The starting design is a nanobody modelled against primosomal replication protein N from Betaproteobacteria.

Target sequence: MLTGKLLELAALRYTPAGIPALNFRIVHHSQQVEAGSPRLVECEMPALALGQTALLLAGAKPGDALRLTGFLAAKSLKSRTPVLHVNEIEFLEGIDHGI

Starting nanobody: QVQLQESGGGLVAAGGSLRLSCAASGNISSLNEVGWYRQAPGKERELVASILSNGKTNYADSVKGRFTISRDNAKNTVYLAMASLKPEDTAVYYCAARRVLARGGIYRADGYDLYWGQGTQVTVSS

Computed backbone of the complex, before any changes:
């Protein structure tokens, strides 16, 4: 599970199988406890949404707050850059998606 | 259940035009995405064009500049205007729609209903 704000959204596209797809980036900020010590956390994560989540994100805007659940996978066979594959999305603070 | 009914297919000469219609039995504004797909013999079904409930459109590269998708909420109908038709546009054209489903404000990637029409044949002669 990852919380964050939308940073960048690519245009909606469709896979060869006809599934809506959308690549985006999320920025995460939090405070965590690591080995008994507080730590401020900030990171960006590239992500891929498919299906319903892609349709909803096509109507979202940078700065929208999200909670994401999914899994990490390599970008490609040739690139080990992790991409978050989104299984579930929750829009925080009652944001209207426009879709 | 939403039912989709295509119409407007037929035989047309290359360079000609057709307009396909997709009439929905329910309120089309409740459908988050309506799209046209096509399947030529021996090929996989592919997206041609889609329109979202917010009016945003998407087109396959092969039809950009020639096809236009539009929606008339008052008539519960989505249209595909096809111009400059080529023989490679010959296919069965299907209307399909997705309705998003929420569970407690949470949206799953596979959490939508998908509805298909029966298809309409478009044949472009050379």
């Amino acid at each position: 599970m990852l919380t964050g704000k939308l940073l960048e959204l690519a245009a909606l596209r469709y896979t060869p199988a006809g599934i809506p797809a959308l690549n985006f980036r999320i920025v995460h900020h939090s405070q965590q406890v690591e080995a008994g010590s507080p730590r401020l956390v900030e990171c960006e994560m590239p992500a891929l949404a498919l299906g319903q989540t892609a349709l909803l994100l096509a109507g979202a805007k940078p700065g929208d707050a999200l909670r994401l659940t999914g899994f990490l996978a390599a970008k490609s066979l040739k690139s080990r850059t992790p991409v978050l594959h989104v299984n579930e999305i929750e829009f925080l603070e009652g944001i209207d998606h426009g879709i | 259940q939403v039912q989709l009914q295509e119409s407007g297919g037929g035989l047309v000469a290359a360079g000609g035009s057709l307009r396909l219609s997709c009439a929905a039995s329910g309120n089309i504004s409740s459908l988050n995405e309506v799209g046209w797909y096509r399947q030529a013999p021996g090929k996989e079904r592919e997206l041609v064009a889609s329109i979202l409930s917010n009016g945003k459109t998407n087109y396959a590269d092969s039809v950009k500049g020639r096809f236009t998708i539009s929606r008339d909420n008052a008539k519960n109908t989505v249209y595909l205007a096809m111009a400059s038709l080529k023989p490679e546009d010959t296919a069965v054209y299907y209307c399909a729609a997705r309705r998003v489903l929420a569970r407690g404000g949470i949206y799953r990637a596979d959490g939508y209903d998908l509805y298909w029409g029966q298809g309409t044949q478009v044949t472009v002669s050379s």

Residues are numbered sequentially along each chain, not by an antibody scheme. The nanobody's long CDR3 lies across the target's helix around Q52 and makes backbone hydrogen bonds with the strand carrying N87 and I89. CDR1, CDR2 and part of the framework surround target Y14, and both of these loops also reach the target's tail at I99. Every structure and binding effect described here is a prediction rather than a measurement.

Q: What happens when CDR3 takes the substitution Y112D?

A: It is computed to be strongly unfavorable. The tyrosine rests against target G51 and Q52, whereas with aspartate the model cannot place the nanobody reliably. A short, charged side chain probably makes a poor substitute for a broad ring here.

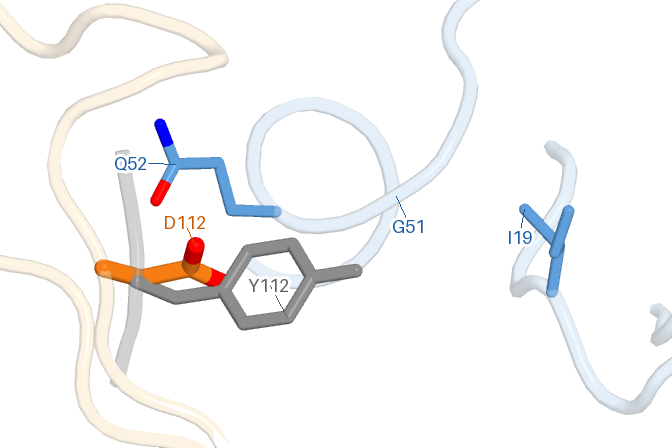
Y112D beside target I19, G51 and Q52, with the old side chain gray, the new one orange and target residues blue. Here and below, any dashes link polar atoms that lie close in one sampled model; some don't hold up in repeat predictions, and the text doesn't count them.

Q: How does S50G in CDR2 fare?

A: This candidate is computed to be highly unfavorable. The serine both touches and hydrogen-bonds to target Y14. Glycine has no side chain to do either, which may be why the binding arrangement becomes uncertain.

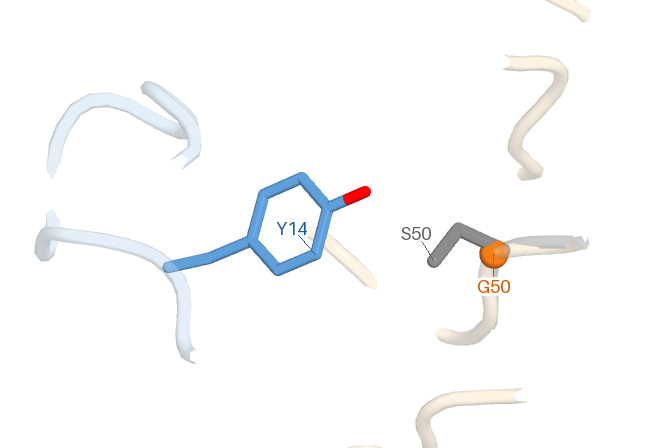
S50G near target Y14, with the variant laid onto the earlier pose.

Q: What about N32M in CDR1 together with R108I in CDR3?

A: The pair is computed to be very unfavorable. Binder N32 hydrogen-bonds to the backbone of target I99, while R108 lies against target E88 and bonds to Q52 through its own backbone. With both side chains made nonpolar, no dependable complex emerges, and neither substitution can be singled out.

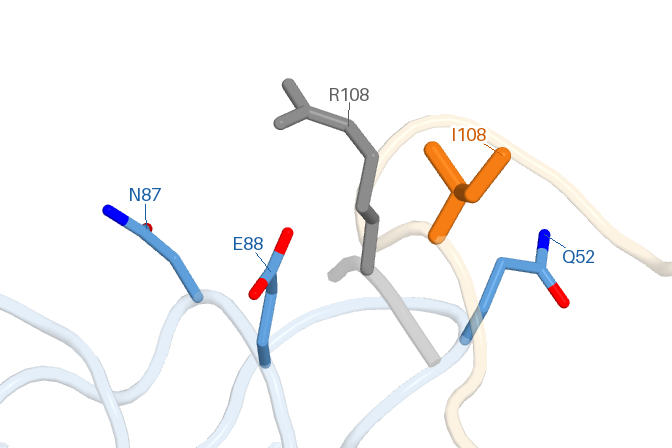
R108I with target Q52, N87 and E88.

Q: What does I106V do in CDR3?

A: Its effect is computed to be neutral, so it is not kept. Isoleucine touches target E88 and E90, and the smaller valine retains only E88. The extra reach seems to matter little.

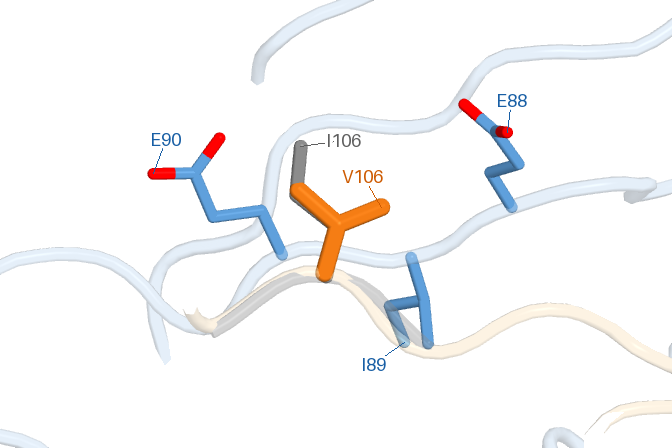
I106V beside target E88, I89 and E90.

Q: And S53T in CDR2?

A: The substitution is computed to make little difference. Serine hydrogen-bonds to the backbone of target I99, while threonine merely grazes G98. That bond to the tail appears dispensable, and the starting design remains the current lead.

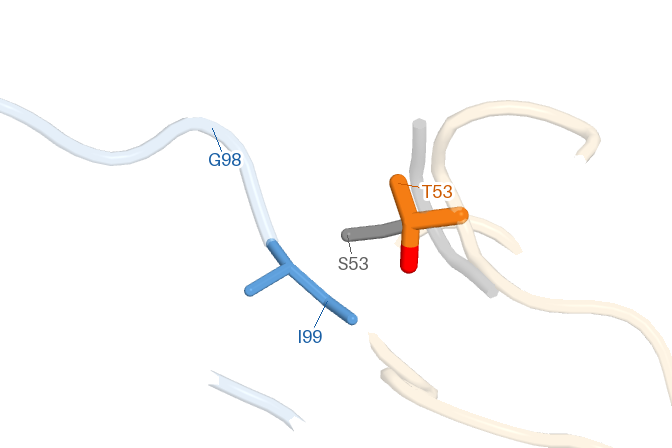
S53T near target G98 and I99.

Q: How does the nanobody respond to Y112I?

A: The result is computed to be sharply unfavorable. Isoleucine replaces the ring lying against target G51 and Q52, and the predicted placement becomes unreliable. Hydrophobic character alone apparently cannot stand in for tyrosine.

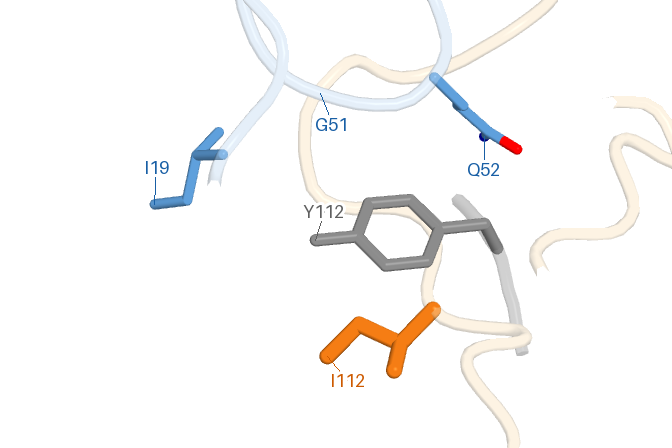
Y112I with target I19, G51 and Q52.

Q: What comes of combining G105D and Y107P in CDR3?

A: Together they are computed to be strongly unfavorable, leaving no trustworthy complex. Binder G105 only skims target I89 and E90, but Y107 contacts Q52, L56 and F91 and pairs its backbone with I89. Proline lacks both the aromatic ring and the backbone NH, and aspartate brings negative charge near target E90. Either could be responsible.

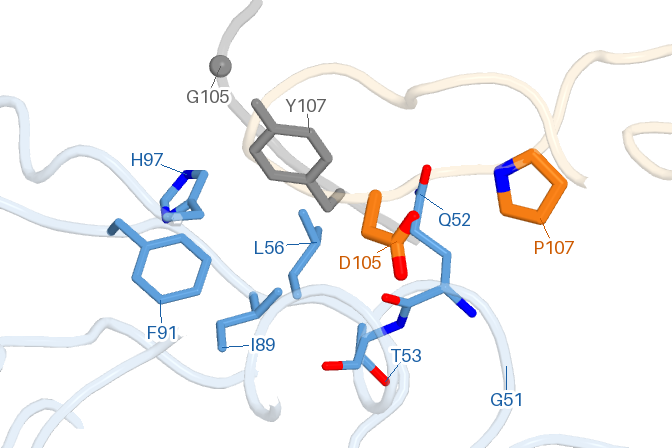
Y107P and G105D laid onto the earlier pose, near target Q52, L56, I89 and F91.

Q: What is the effect of R98Y in CDR3?

A: It is computed to be heavily unfavorable. The arginine lies along target P20 and L55 and hydrogen-bonds to the backbone of G18. Tyrosine yields no reliable placement, perhaps because a wide, rigid ring cannot fit the same space.

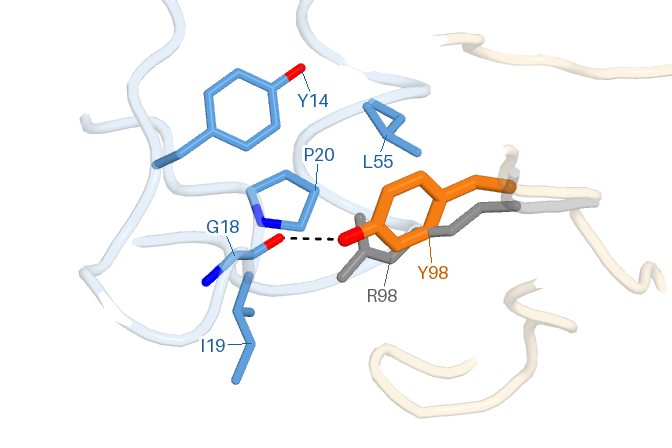
R98Y among target Y14, G18, P20 and L55.

Q: How does N58Y in CDR2 turn out?

A: This substitution is computed to be favorable, and the candidate becomes the current lead. Asparagine touches target Y14 and hydrogen-bonds to the backbone of L12. Tyrosine gives up that bond but lies against both R13 and Y14, so its broader surface plausibly more than compensates.

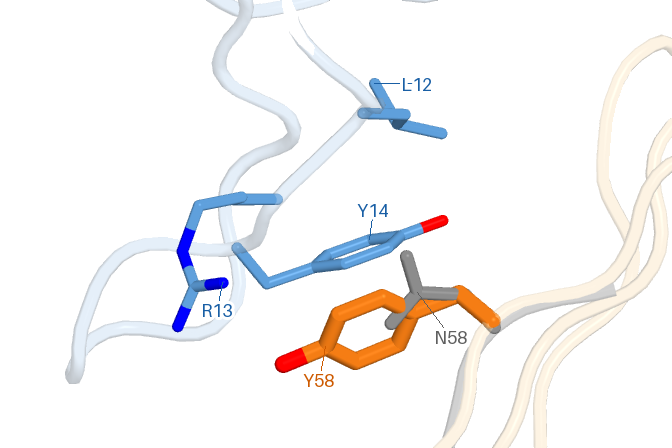
N58Y beside target L12, R13 and Y14.

Q: What happens when V100L is added in CDR3?

A: The change is computed to be favorable and joins N58Y in the current lead. Before the substitution, valine touches target Q52 and I99. Leucine instead settles against Q52, L55 and L56, and its longer side chain probably covers this hydrophobic helix face better. Nearby, binder Y107 trades contact with target F91 for a hydrogen bond to H97.

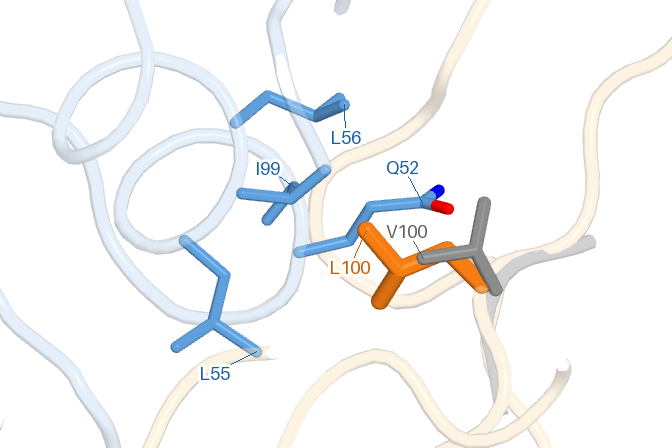
V100L with target Q52, L55, L56 and I99.

Q: What does Y112K do to the current lead?

A: Lysine here is computed to be very unfavorable. Tyrosine's contact with target Q52 gives way to an uncertain binding arrangement. Acidic, aliphatic and basic replacements all behave alike, which suggests that the flat aromatic shape is what matters.

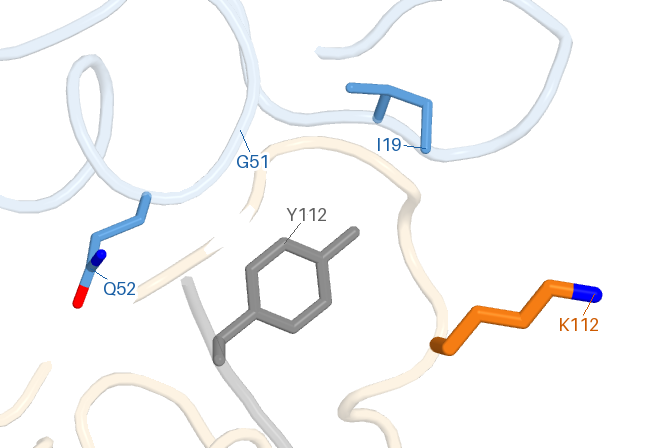
Y112K laid onto the earlier pose, beside target I19, G51 and Q52.

Q: How about L52F in CDR2?

A: This candidate is computed to be strongly unfavorable. Phenylalanine keeps leucine's contacts with target L12 and I99 and adds L55, while binder Y107 regains target F91. However, binder S50 no longer nestles against target Y14, and binder Y58 loses R13. The ring may nudge its neighbors out of place, though the contacts do not fully explain so large a drop.

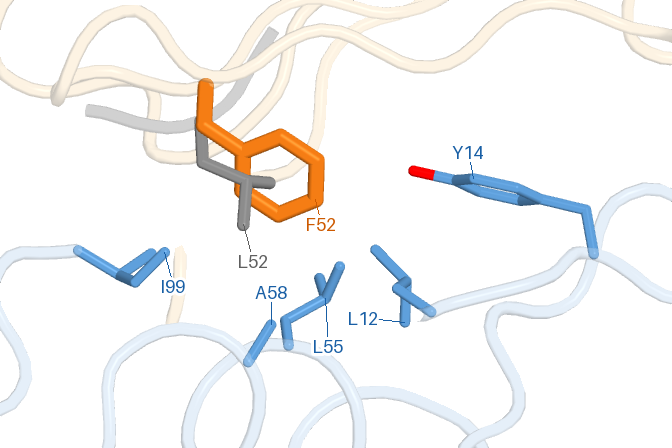
L52F among target L12, Y14, L55 and I99.

Q: Where does G105R in CDR3 lead?

A: It is computed to be neutral and is not carried forward. Glycine only brushes the target strand, whereas arginine forms a salt bridge with E90 and a hydrogen bond to the backbone of F91. Binder Y107 meanwhile loses its bond to target H97. That loss, or the cost of immobilizing and desolvating arginine, may cancel the gains.

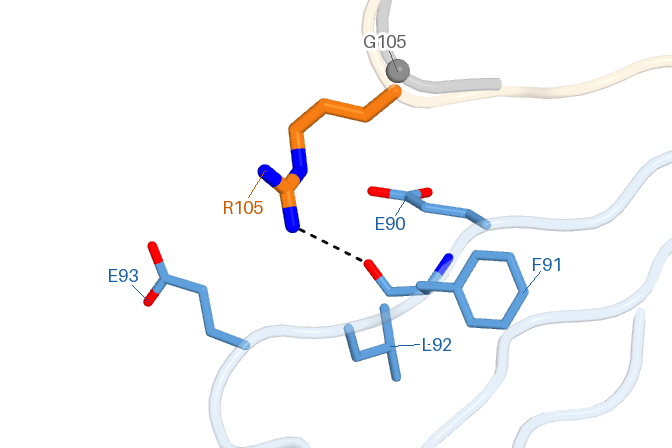
G105R near target E90, F91, L92 and E93.

Q: What do R98I and I106V do together in CDR3?

A: The combination is computed to be favorable, and both enter the current lead. Binder I98 keeps the contacts with target P20 and L55 but drops arginine's bond to G18. Binder V106 touches target E88 and E90, as isoleucine does.

The surroundings shift too. Binder Y37 loses its bond to target G18 and gains contact with Y14, while binder Y58 leaves target R13 and Y14. Binder E44 reaches target P16, and the backbone of binder A102 bonds to target Q52.

Because I106V alone is neutral in the starting design, R98I is the likelier contributor, although it is never tested alone. A compact aliphatic side chain may suit this nonpolar patch better than a charged arginine or a bulky tyrosine.

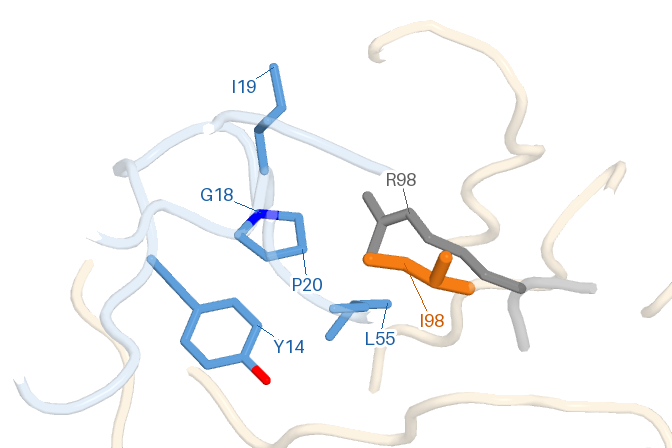
R98I among target Y14, G18, P20 and L55.

Q: What is the outcome of R108Y in CDR3?

A: It is computed to be highly unfavorable. Tyrosine preserves the backbone bond to target Q52 and still touches E88, but cannot form the salt bridge that arginine makes with E88 in the current lead. Binder L100 also loses target L55, and binder A102 loses its bond to Q52. The charge pairing may help seat the whole loop.

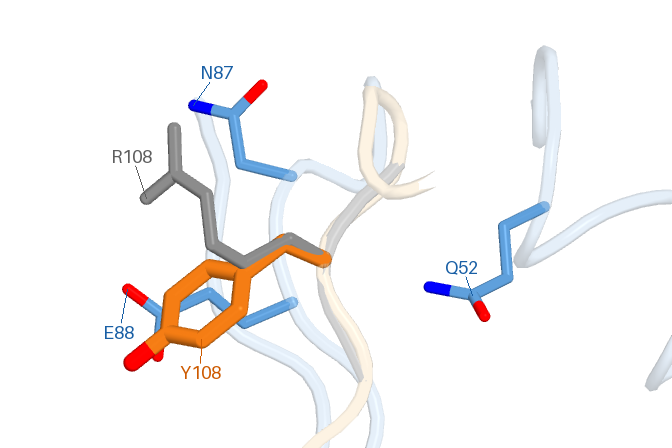
R108Y beside target Q52, N87 and E88.

Q: How do Y107R and G111N in CDR3 fare as a pair?

A: They are computed to be strongly unfavorable, with no reliable placement on the target. Binder Y107 sits among target Q52, L56, I89 and F91, a largely hydrophobic site that probably suits arginine poorly. Binder G111 lightly touches target Q52, and asparagine could crowd or distort the loop there. Their separate effects remain unknown.

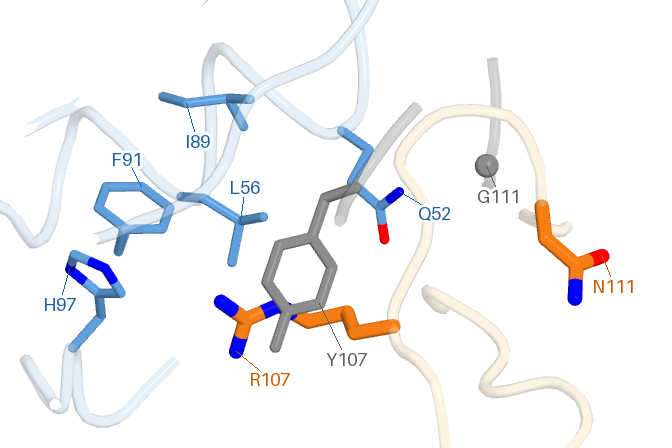
Y107R and G111N laid onto the earlier pose, near target Q52, L56, I89 and F91.

The best design overall carries N58Y, R98I, V100L and I106V. It is computed to be far more favorable than the start, and its interface is predicted with confidence.

Final nanobody: QVQLQESGGGLVAAGGSLRLSCAASGNISSLNEVGWYRQAPGKERELVASILSNGKTYYADSVKGRFTISRDNAKNTVYLAMASLKPEDTAVYYCAAIRLLARGGVYRADGYDLYWGQGTQVTVSS

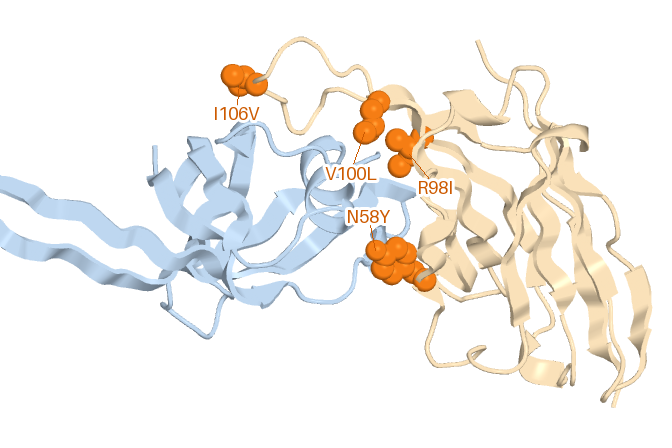
The final complex, with the target pale blue, the nanobody pale orange and the substituted side chains as orange spheres.

The predictions favor a binder whose CDR3 backbone hydrogen-bonds to target Q52, N87 and I89, with aliphatic side chains covering P20, L55 and L56, as binder I98 and L100 do. They favor tyrosine at binder 112 over target G51 and arginine at 108 opposite target E88. Binder Y107 also looks worth keeping against target L56 and F91, although it is only ever changed alongside another residue.

Around target Y14, the models favor hydrogen bonding from binder S50, supported by E33, Y37 and L47. Tyrosine is preferred to asparagine at binder 58, where it ends up against target L12. Binder positions 53, 105 and 106 tolerate some variation, and an added salt bridge at 105 brings no predicted gain.

The changes to avoid, on these predictions, are bulky rings at binder 52 or 98, removal of the hydroxyl at 50, loss of the positive charge at 108, and nonaromatic replacements at 112.